The starting design is a nanobody set against a Methylobacterium protein of unassigned function, possibly one domain of it.

Target sequence: MTPSDLDKRAELTIWPARATGRSAEGRPFATLREALAVALEAIASDDAQPWIITEAGDILSPRWIQAHSRSRSLQ

Starting nanobody: QVQLQESGGGLVQPGGSLRLSCAASGSISSIPFMGWYRQPPGKQREWVATISKDGHTRYADSVKGRFAISRDNAKNTVYLQMNDLKPEDTAVYYCNANTEDASSWGQGTQVTVSS

Structure prediction before any mutation:
Amino acid sequence: MTPSDLDKRAELTIWPARATGRSAEGRPFATLREALAVALEAIASDDAQPWIITEAGDILSPRWIQAHSRSRSLQ
Amino acid sequence: QVQLQESGGGLVQPGGSLRLSCAASGSISSIPFMGWYRQPPGKQREWVATISKDGHTRYADSVKGRFAISRDNAKNTVYLQMNDLKPEDTAVYYCNANTEDASSWGQGTQVTVSS
Repeated sequence: MTPSDLDKRAELTIWPARATGRSAEGRPFATLREALAVALEAIASDDAQPWIITEAGDILSPRWIQAHSRSRSLQ
Repeated sequence: QVQLQESGGGLVQPGGSLRLSCAASGSISSIPFMGWYRQPPGKQREWVATISKDGHTRYADSVKGRFAISRDNAKNTVYLQMNDLKPEDTAVYYCNANTEDASSWGQGTQVTVSS
């Protein structure tokens, strides 16, 4: 994932943190920047496992997304 | 960590079809995302298609409408049906599995589209 990807399309899928049989469909965003913001909010509200697929096909896991938040907060 | 093995590659004429298989060493039913990537000769690896554990699919624009990814959890296998193949589809095709803890890759299978 490169810095230029932040302005490209992305899809966000959110599953519950616990294993469940619940289905989740990807929610499209005009930008990865917006998808990341929503994903971080979902992590903060508990029991959420957000996954992001970038336009280039990169898979961003909940662990990566949370680490991204801490890194950007320090900058 | 799941091990992946691709098969089904080969030489095909333009306009032809191939079906790739990706056999996993264990259950794929709980793996959040599995997908196909390809590396054309002399180029960087590029994304082709992704399928979620719920069966939702996504495709790169260059293959949309021609390729179809599917999964068979009972056989622990993901497929890529490739139709209307073009010379630019020539590449080594890799299967990928993504869990929260790891990303696993197969060794690849060669697809060559040539007259």

Residues are numbered sequentially along each chain, without an antibody scheme. The binder's CDR1 lays Pro32 and Phe33 on target strands bearing Trp15 and Trp51. CDR2 gathers around that same Trp15 and reaches the target's Glu11, Ile53 and the loop at Ser23. Framework residues Tyr37 and Trp47 meet target Gly57, while Asp101 of CDR3 forms a salt bridge with Arg63 in a target helix. All structures and binding effects here are computed predictions, not laboratory measurements. Each candidate is a mutation of the parent, the best binder so far.

Problem: Binder Ser52, in CDR2, rests against target Trp15. Is Ser52 to Asn likely to make the binder stickier?

Solution: No, predicted binding is about unchanged, and the parent stays. Asn still touches Trp15, so a slightly larger polar group seems to fit. Elsewhere, binder Phe33 loses its packing on target Ile53, Arg58 its packing on target Glu11, and Asp54 its hydrogen bond to target Ala24.

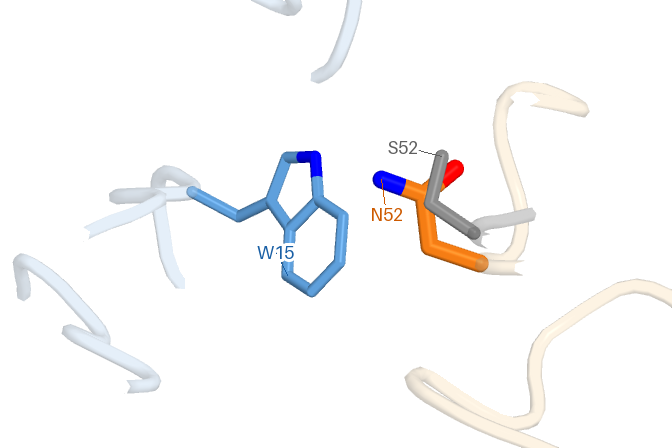
Ser52 to Asn beside target Trp15, with the old side chain gray, the new one orange and the target blue. These views use one predicted model apiece and draw its polar contacts as dashes; only those that persist from model to model count as bonds in the text.

Problem: Arg58 in CDR2 packs against target Glu11 and Ile53, with a salt bridge to Glu11 and a hydrogen bond to Thr13. Say we introduce Arg58 to His. Gain, loss, or no real change?

Solution: No real change is predicted, so Arg remains. His keeps the packing and hydrogen-bonds to Glu11, which suggests that the salt bridge and the Thr13 bond are replaceable.

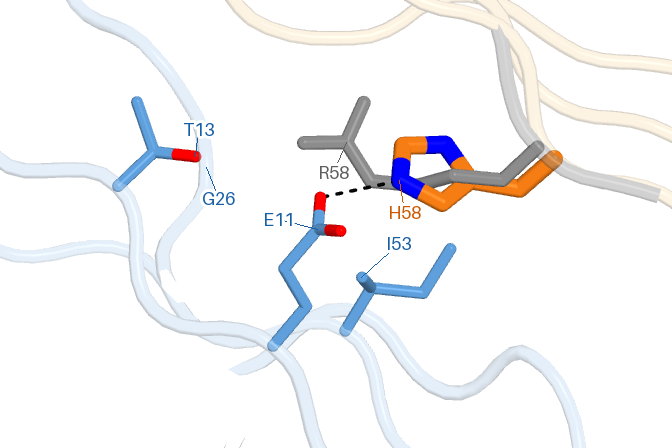
Arg58 to His among target Glu11, Thr13 and Ile53.

Problem: Thr50 in CDR2 lies against target Ile53. Does Thr50 to Asp render the binder less effective?

Solution: Yes, far less effective in the prediction, and it is discarded. The candidate cannot be placed reliably on the target. A likely cause is the cost of stripping water from a carboxylate beside a hydrophobic side chain.

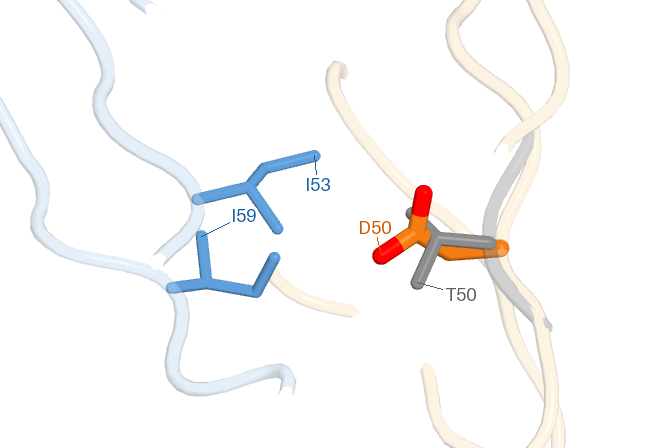
Thr50 to Asp, overlaid on the parent's pose, near target Ile53 and Ile59.

Problem: Thr99 in CDR3 only grazes target Trp51. Tag Thr99 to Val as better, worse or a tie.

Solution: Worse, as modelled, so Thr stays. Val makes no consistent target contact, although binder Asp101 gains packing against target Arg63. The contacts do not explain the decline.

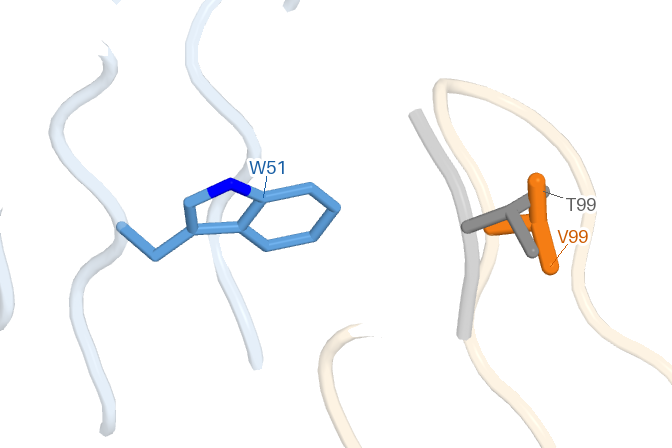
Thr99 to Val near target Trp51.

Problem: Asp54 in CDR2 touches target Trp15 and Ser23, and hydrogen-bonds to Trp15 and the Ala24 backbone. Is Asp54 to Tyr likely to make the binder stickier?

Solution: No, it is predicted to be much less sticky, and is dropped. Tyr retains only the packing on Trp15. Its ring probably cannot place an acceptor where the short carboxylate makes its hydrogen bonds.

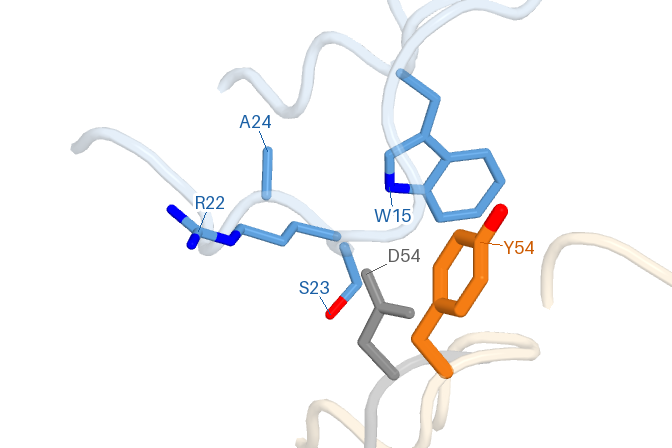
Asp54 to Tyr with target Trp15, Ser23 and Ala24.

Problem: Binder Arg58 pairs with target Glu11 and also contacts Thr13 and Ile53. Say we make Arg58 to Tyr. Gain, loss, or no real change?

Solution: A predicted gain, and this candidate becomes the parent. Tyr hydrogen-bonds to Glu11 and packs against it and Ile53. A rigid ring with a polar tip plausibly suits this partly greasy, partly charged patch. The gain comes even though binder Phe33 loses contact with target Ile53, and binder His56 with target Glu25.

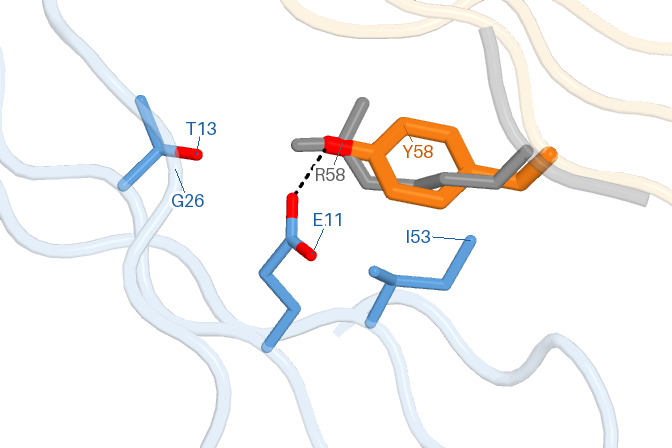
Arg58 to Tyr among target Glu11, Thr13 and Ile53.

Problem: Binder Asp54 still links target Trp15 to the loop at Ser23 and Ala24. Does Asp54 to Trp make the binder less effective?

Solution: Yes, the computed loss is large, and Asp stays. Trp touches target Thr13, Trp15, Ala24 and Trp51 without making Asp's hydrogen bonds. Binder His56 gains contacts along the target loop, but Pro32 and Phe33 come off target Trp15, and Tyr37 loses its bond to target Gly57. The bulk appears to shift the binder out of position.

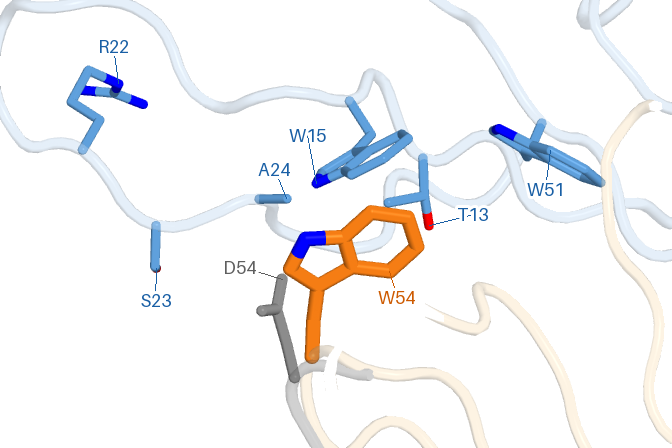
Asp54 to Trp with target Thr13, Trp15, Ala24 and Trp51.

Problem: The carboxylate of binder Asp54 sits by its hydrogen-bond partners, target Trp15 and Ala24. Is Asp54 to Glu better, worse or a tie?

Solution: Worse in the prediction, so it is not kept. Glu reproduces Asp's contacts, but binder Ser52 loses touch with Trp15. Charge alone seems insufficient, as the extra methylene may disturb the spacing and adds flexibility that binding must restrain.

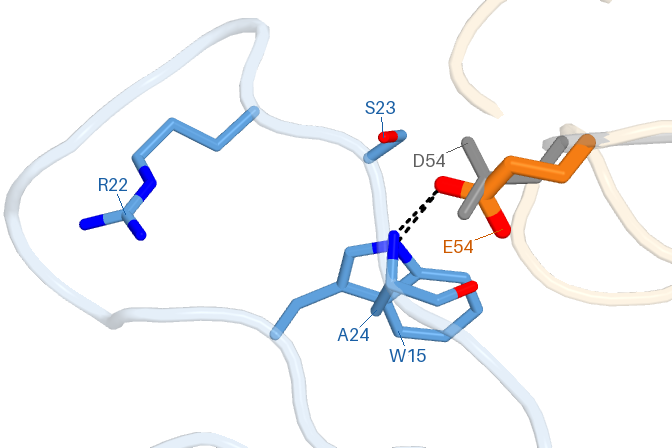
Asp54 to Glu beside target Trp15, Ser23 and Ala24.

Problem: Binder Ser52 contacts only target Trp15. Is Ser52 to Phe likely to make the binder stickier?

Solution: No, it is expected to be far less sticky, and the parent stands. Phe reaches target Thr13, Trp15, Trp51 and Ile59, and binder Trp47 and His56 add contacts. However, binder Phe33 leaves Trp15, while Tyr37 and Asp54 lose their bonds to the target backbone. The new ring probably competes for space that its neighbours already use well.

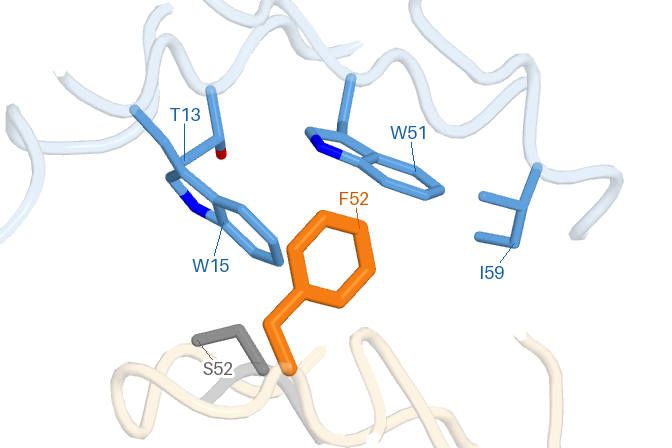
Ser52 to Phe among target Thr13, Trp15, Trp51 and Ile59.

Problem: Lys53 in CDR2 leans on target Trp15. Suppose we introduce Lys53 to Arg. Gain, loss, or no real change?

Solution: No real change is computed, and Lys is retained. Arg leans on Trp15 too, and either long, positive side chain seems able to lie along the indole.

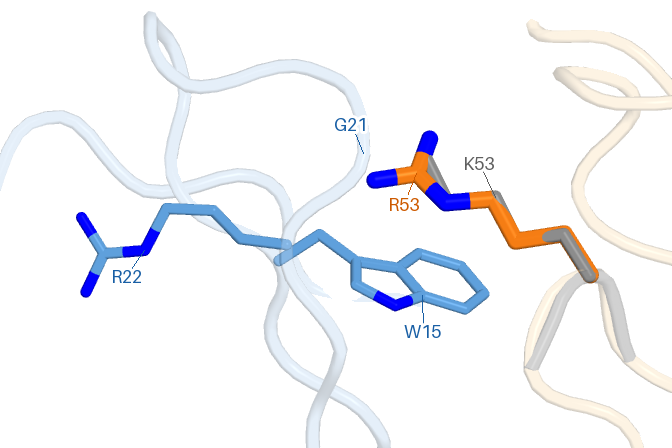
Lys53 to Arg near target Trp15, Gly21 and Arg22.

Problem: With binder Lys53 still against target Trp15, does Lys53 to Ile render the binder less effective?

Solution: Yes, predicted binding weakens, so Lys stays. Ile touches target Trp15 and Gly21, and binder Phe33 regains target Ile53. Yet binder Thr50 loses that same Ile53, and Ser52 and Asp54 stop packing against Trp15. Branching near the backbone may unsettle CDR2, and the missing charge may also matter.

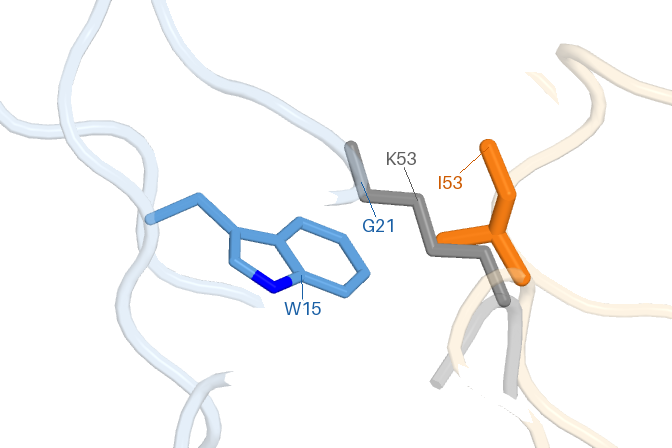
Lys53 to Ile beside target Trp15 and Gly21.

Problem: Binder Asp54 engages target Trp15, Ser23 and Ala24. Tag Asp54 to Ile as better, worse or a tie.

Solution: Far worse, as predicted, and it is set aside. Ile touches only Ser23, and its side chain cannot hydrogen-bond. Together with Tyr, Trp and Glu, this points to a need for an acceptor at Asp's particular reach.

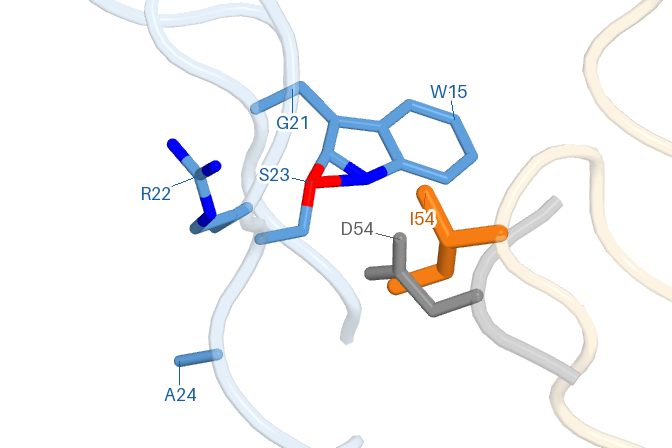
Asp54 to Ile with target Trp15, Ser23 and Ala24.

Problem: Phe33 in CDR1 sits among target Trp15, Trp51 and Ile59. Is Phe33 to Glu likely to make the binder stickier?

Solution: No, it is modelled as much less sticky, and Phe remains. No dependable bound arrangement emerges. The mutation presumably both removes aromatic packing and pushes a charge into a hydrophobic patch.

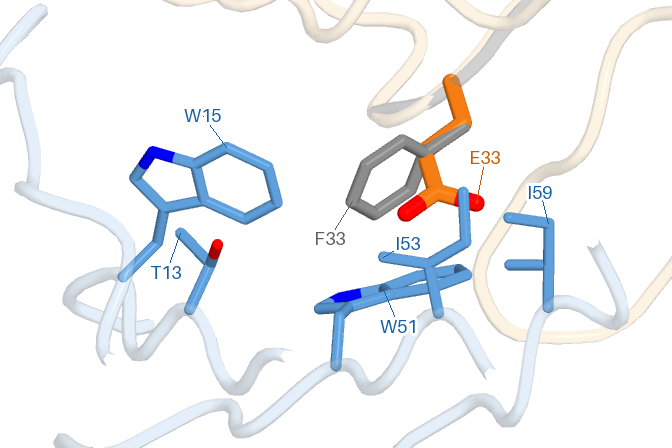
Phe33 to Glu, overlaid on the parent's pose, with target Trp15, Trp51 and Ile59.

Problem: Binder Ser52 touches target Trp15 in a parent that now carries Tyr58. Say we repeat Ser52 to Asn here. Gain, loss, or no real change?

Solution: A gain is predicted, and Asn52 joins Tyr58 in the new parent. Asn keeps the Trp15 contact, and binder Trp47 now reaches target Ile53. The same mutation ties alongside Arg58, where neighbouring contacts are lost, so its value appears to depend on the residue at binder position 58.

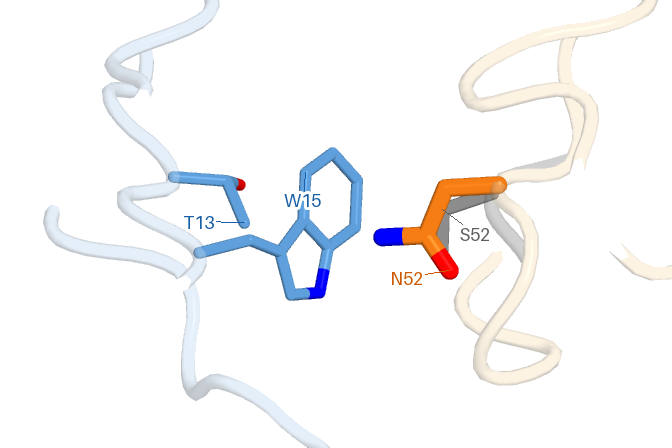
Ser52 to Asn beside target Thr13 and Trp15.

Problem: Binder Phe33 still covers target Trp15, Trp51 and Ile59. Does Phe33 to Tyr make the binder less effective?

Solution: No, it is computed to be about equally effective, and the parent is kept. Tyr has the same partners, although binder Trp47 loses target Ile53. The ring seems to do the work, with no evident benefit from the hydroxyl.

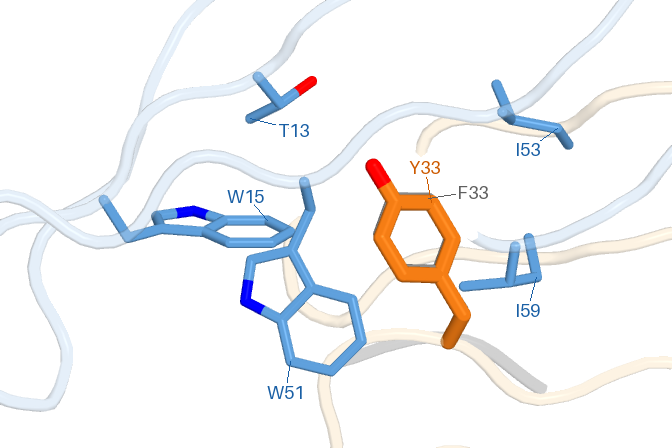
Phe33 to Tyr among target Trp15, Trp51 and Ile59.

Problem: Binder Asn52 rests on target Trp15. Label Asn52 to Trp better, worse or a tie.

Solution: Much worse in the prediction, so Asn stays. The candidate has no trustworthy placement from which to read contacts. As with Phe at this position, crowding is the likely reason.

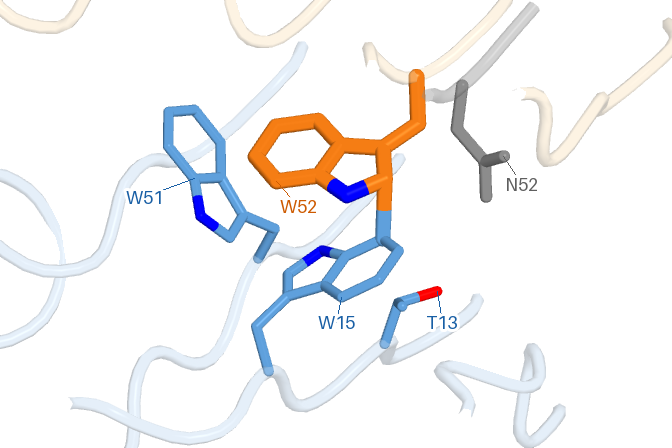
Asn52 to Trp, overlaid on the parent's pose, with target Thr13, Trp15 and Trp51.

Problem: Ala102 in CDR3 has no lasting contact with the target. Is Ala102 to Gly likely to make the binder stickier?

Solution: No, expected binding is essentially unchanged, and Ala remains. Gly has no lasting contact either, which suggests that the methyl group matters little to the interface.

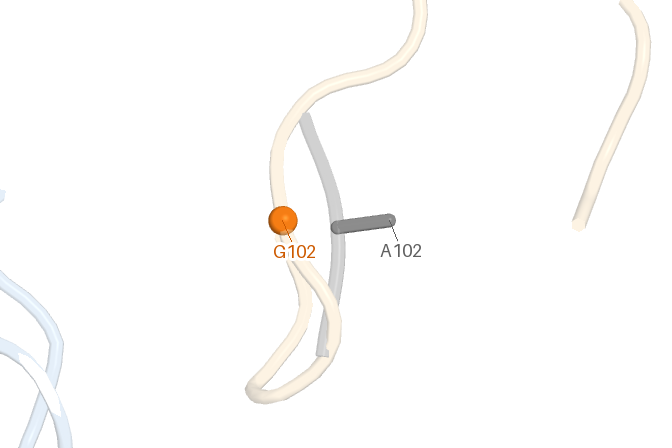
Ala102 to Gly, with no target residue near enough to draw.

Problem: Binder Tyr58 lies against target Glu11 and Ile53 and hydrogen-bonds to Glu11. Suppose we make Tyr58 to Ser. Gain, loss, or no real change?

Solution: A large predicted loss, and Tyr stays. Ser still bonds to Glu11 but gives up the packing, and binder Asp54 loses target Ser23. A new salt bridge from binder Asp61 to target Arg9 does not compensate, nor does the return of binder Phe33 to target Ile53. Arg, His and Tyr all cover this patch, so their packing probably supplies what a hydrogen bond alone cannot.

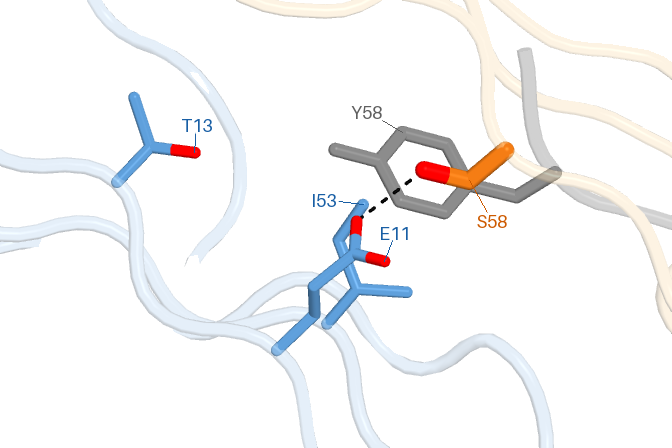
Tyr58 to Ser with target Glu11, Thr13 and Ile53.

The best design overall carries Arg58 to Tyr and Ser52 to Asn. It is predicted to bind better than the starting nanobody, and its interface is modelled with confidence.

Final sequence: QVQLQESGGGLVQPGGSLRLSCAASGSISSIPFMGWYRQPPGKQREWVATINKDGHTYYADSVKGRFAISRDNAKNTVYLQMNDLKPEDTAVYYCNANTEDASSWGQGTQVTVSS

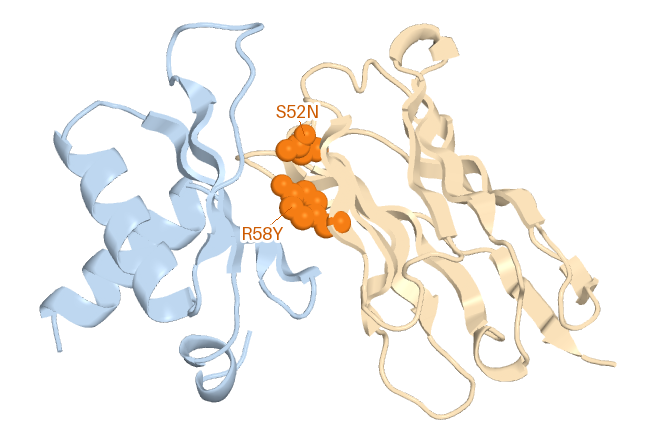
The whole final complex, with the target pale blue, the binder pale orange, and the mutated side chains Asn52 and Tyr58 as orange spheres.

The predictions favor a binder that covers the target's hydrophobic strand residues Trp15, Trp51, Ile53 and Ile59 while hydrogen-bonding around them. On the binder, that means an aromatic ring at 33, either Phe or Tyr, and the short carboxylate of Asp at 54. Position 58 does best with Tyr, which combines packing with a bond to target Glu11. Position 52 suits a small polar residue, preferably Asn once Tyr58 is present, while 53 suits a long, positive Lys or Arg, and 50 prefers Thr to Asp. Binder Tyr37, Trp47 and Asp101 also keep their target contacts, though no mutation tests them.

The predictions disfavor negative charge at binder positions 33 and 50, large rings at 52, Ile at 53, longer or hydrophobic replacements at 54, a side chain as small as Ser at 58, and Val at 99. Around target Trp15, they favor preserving the fit of the neighbouring binder residues over adding contacts through bulk.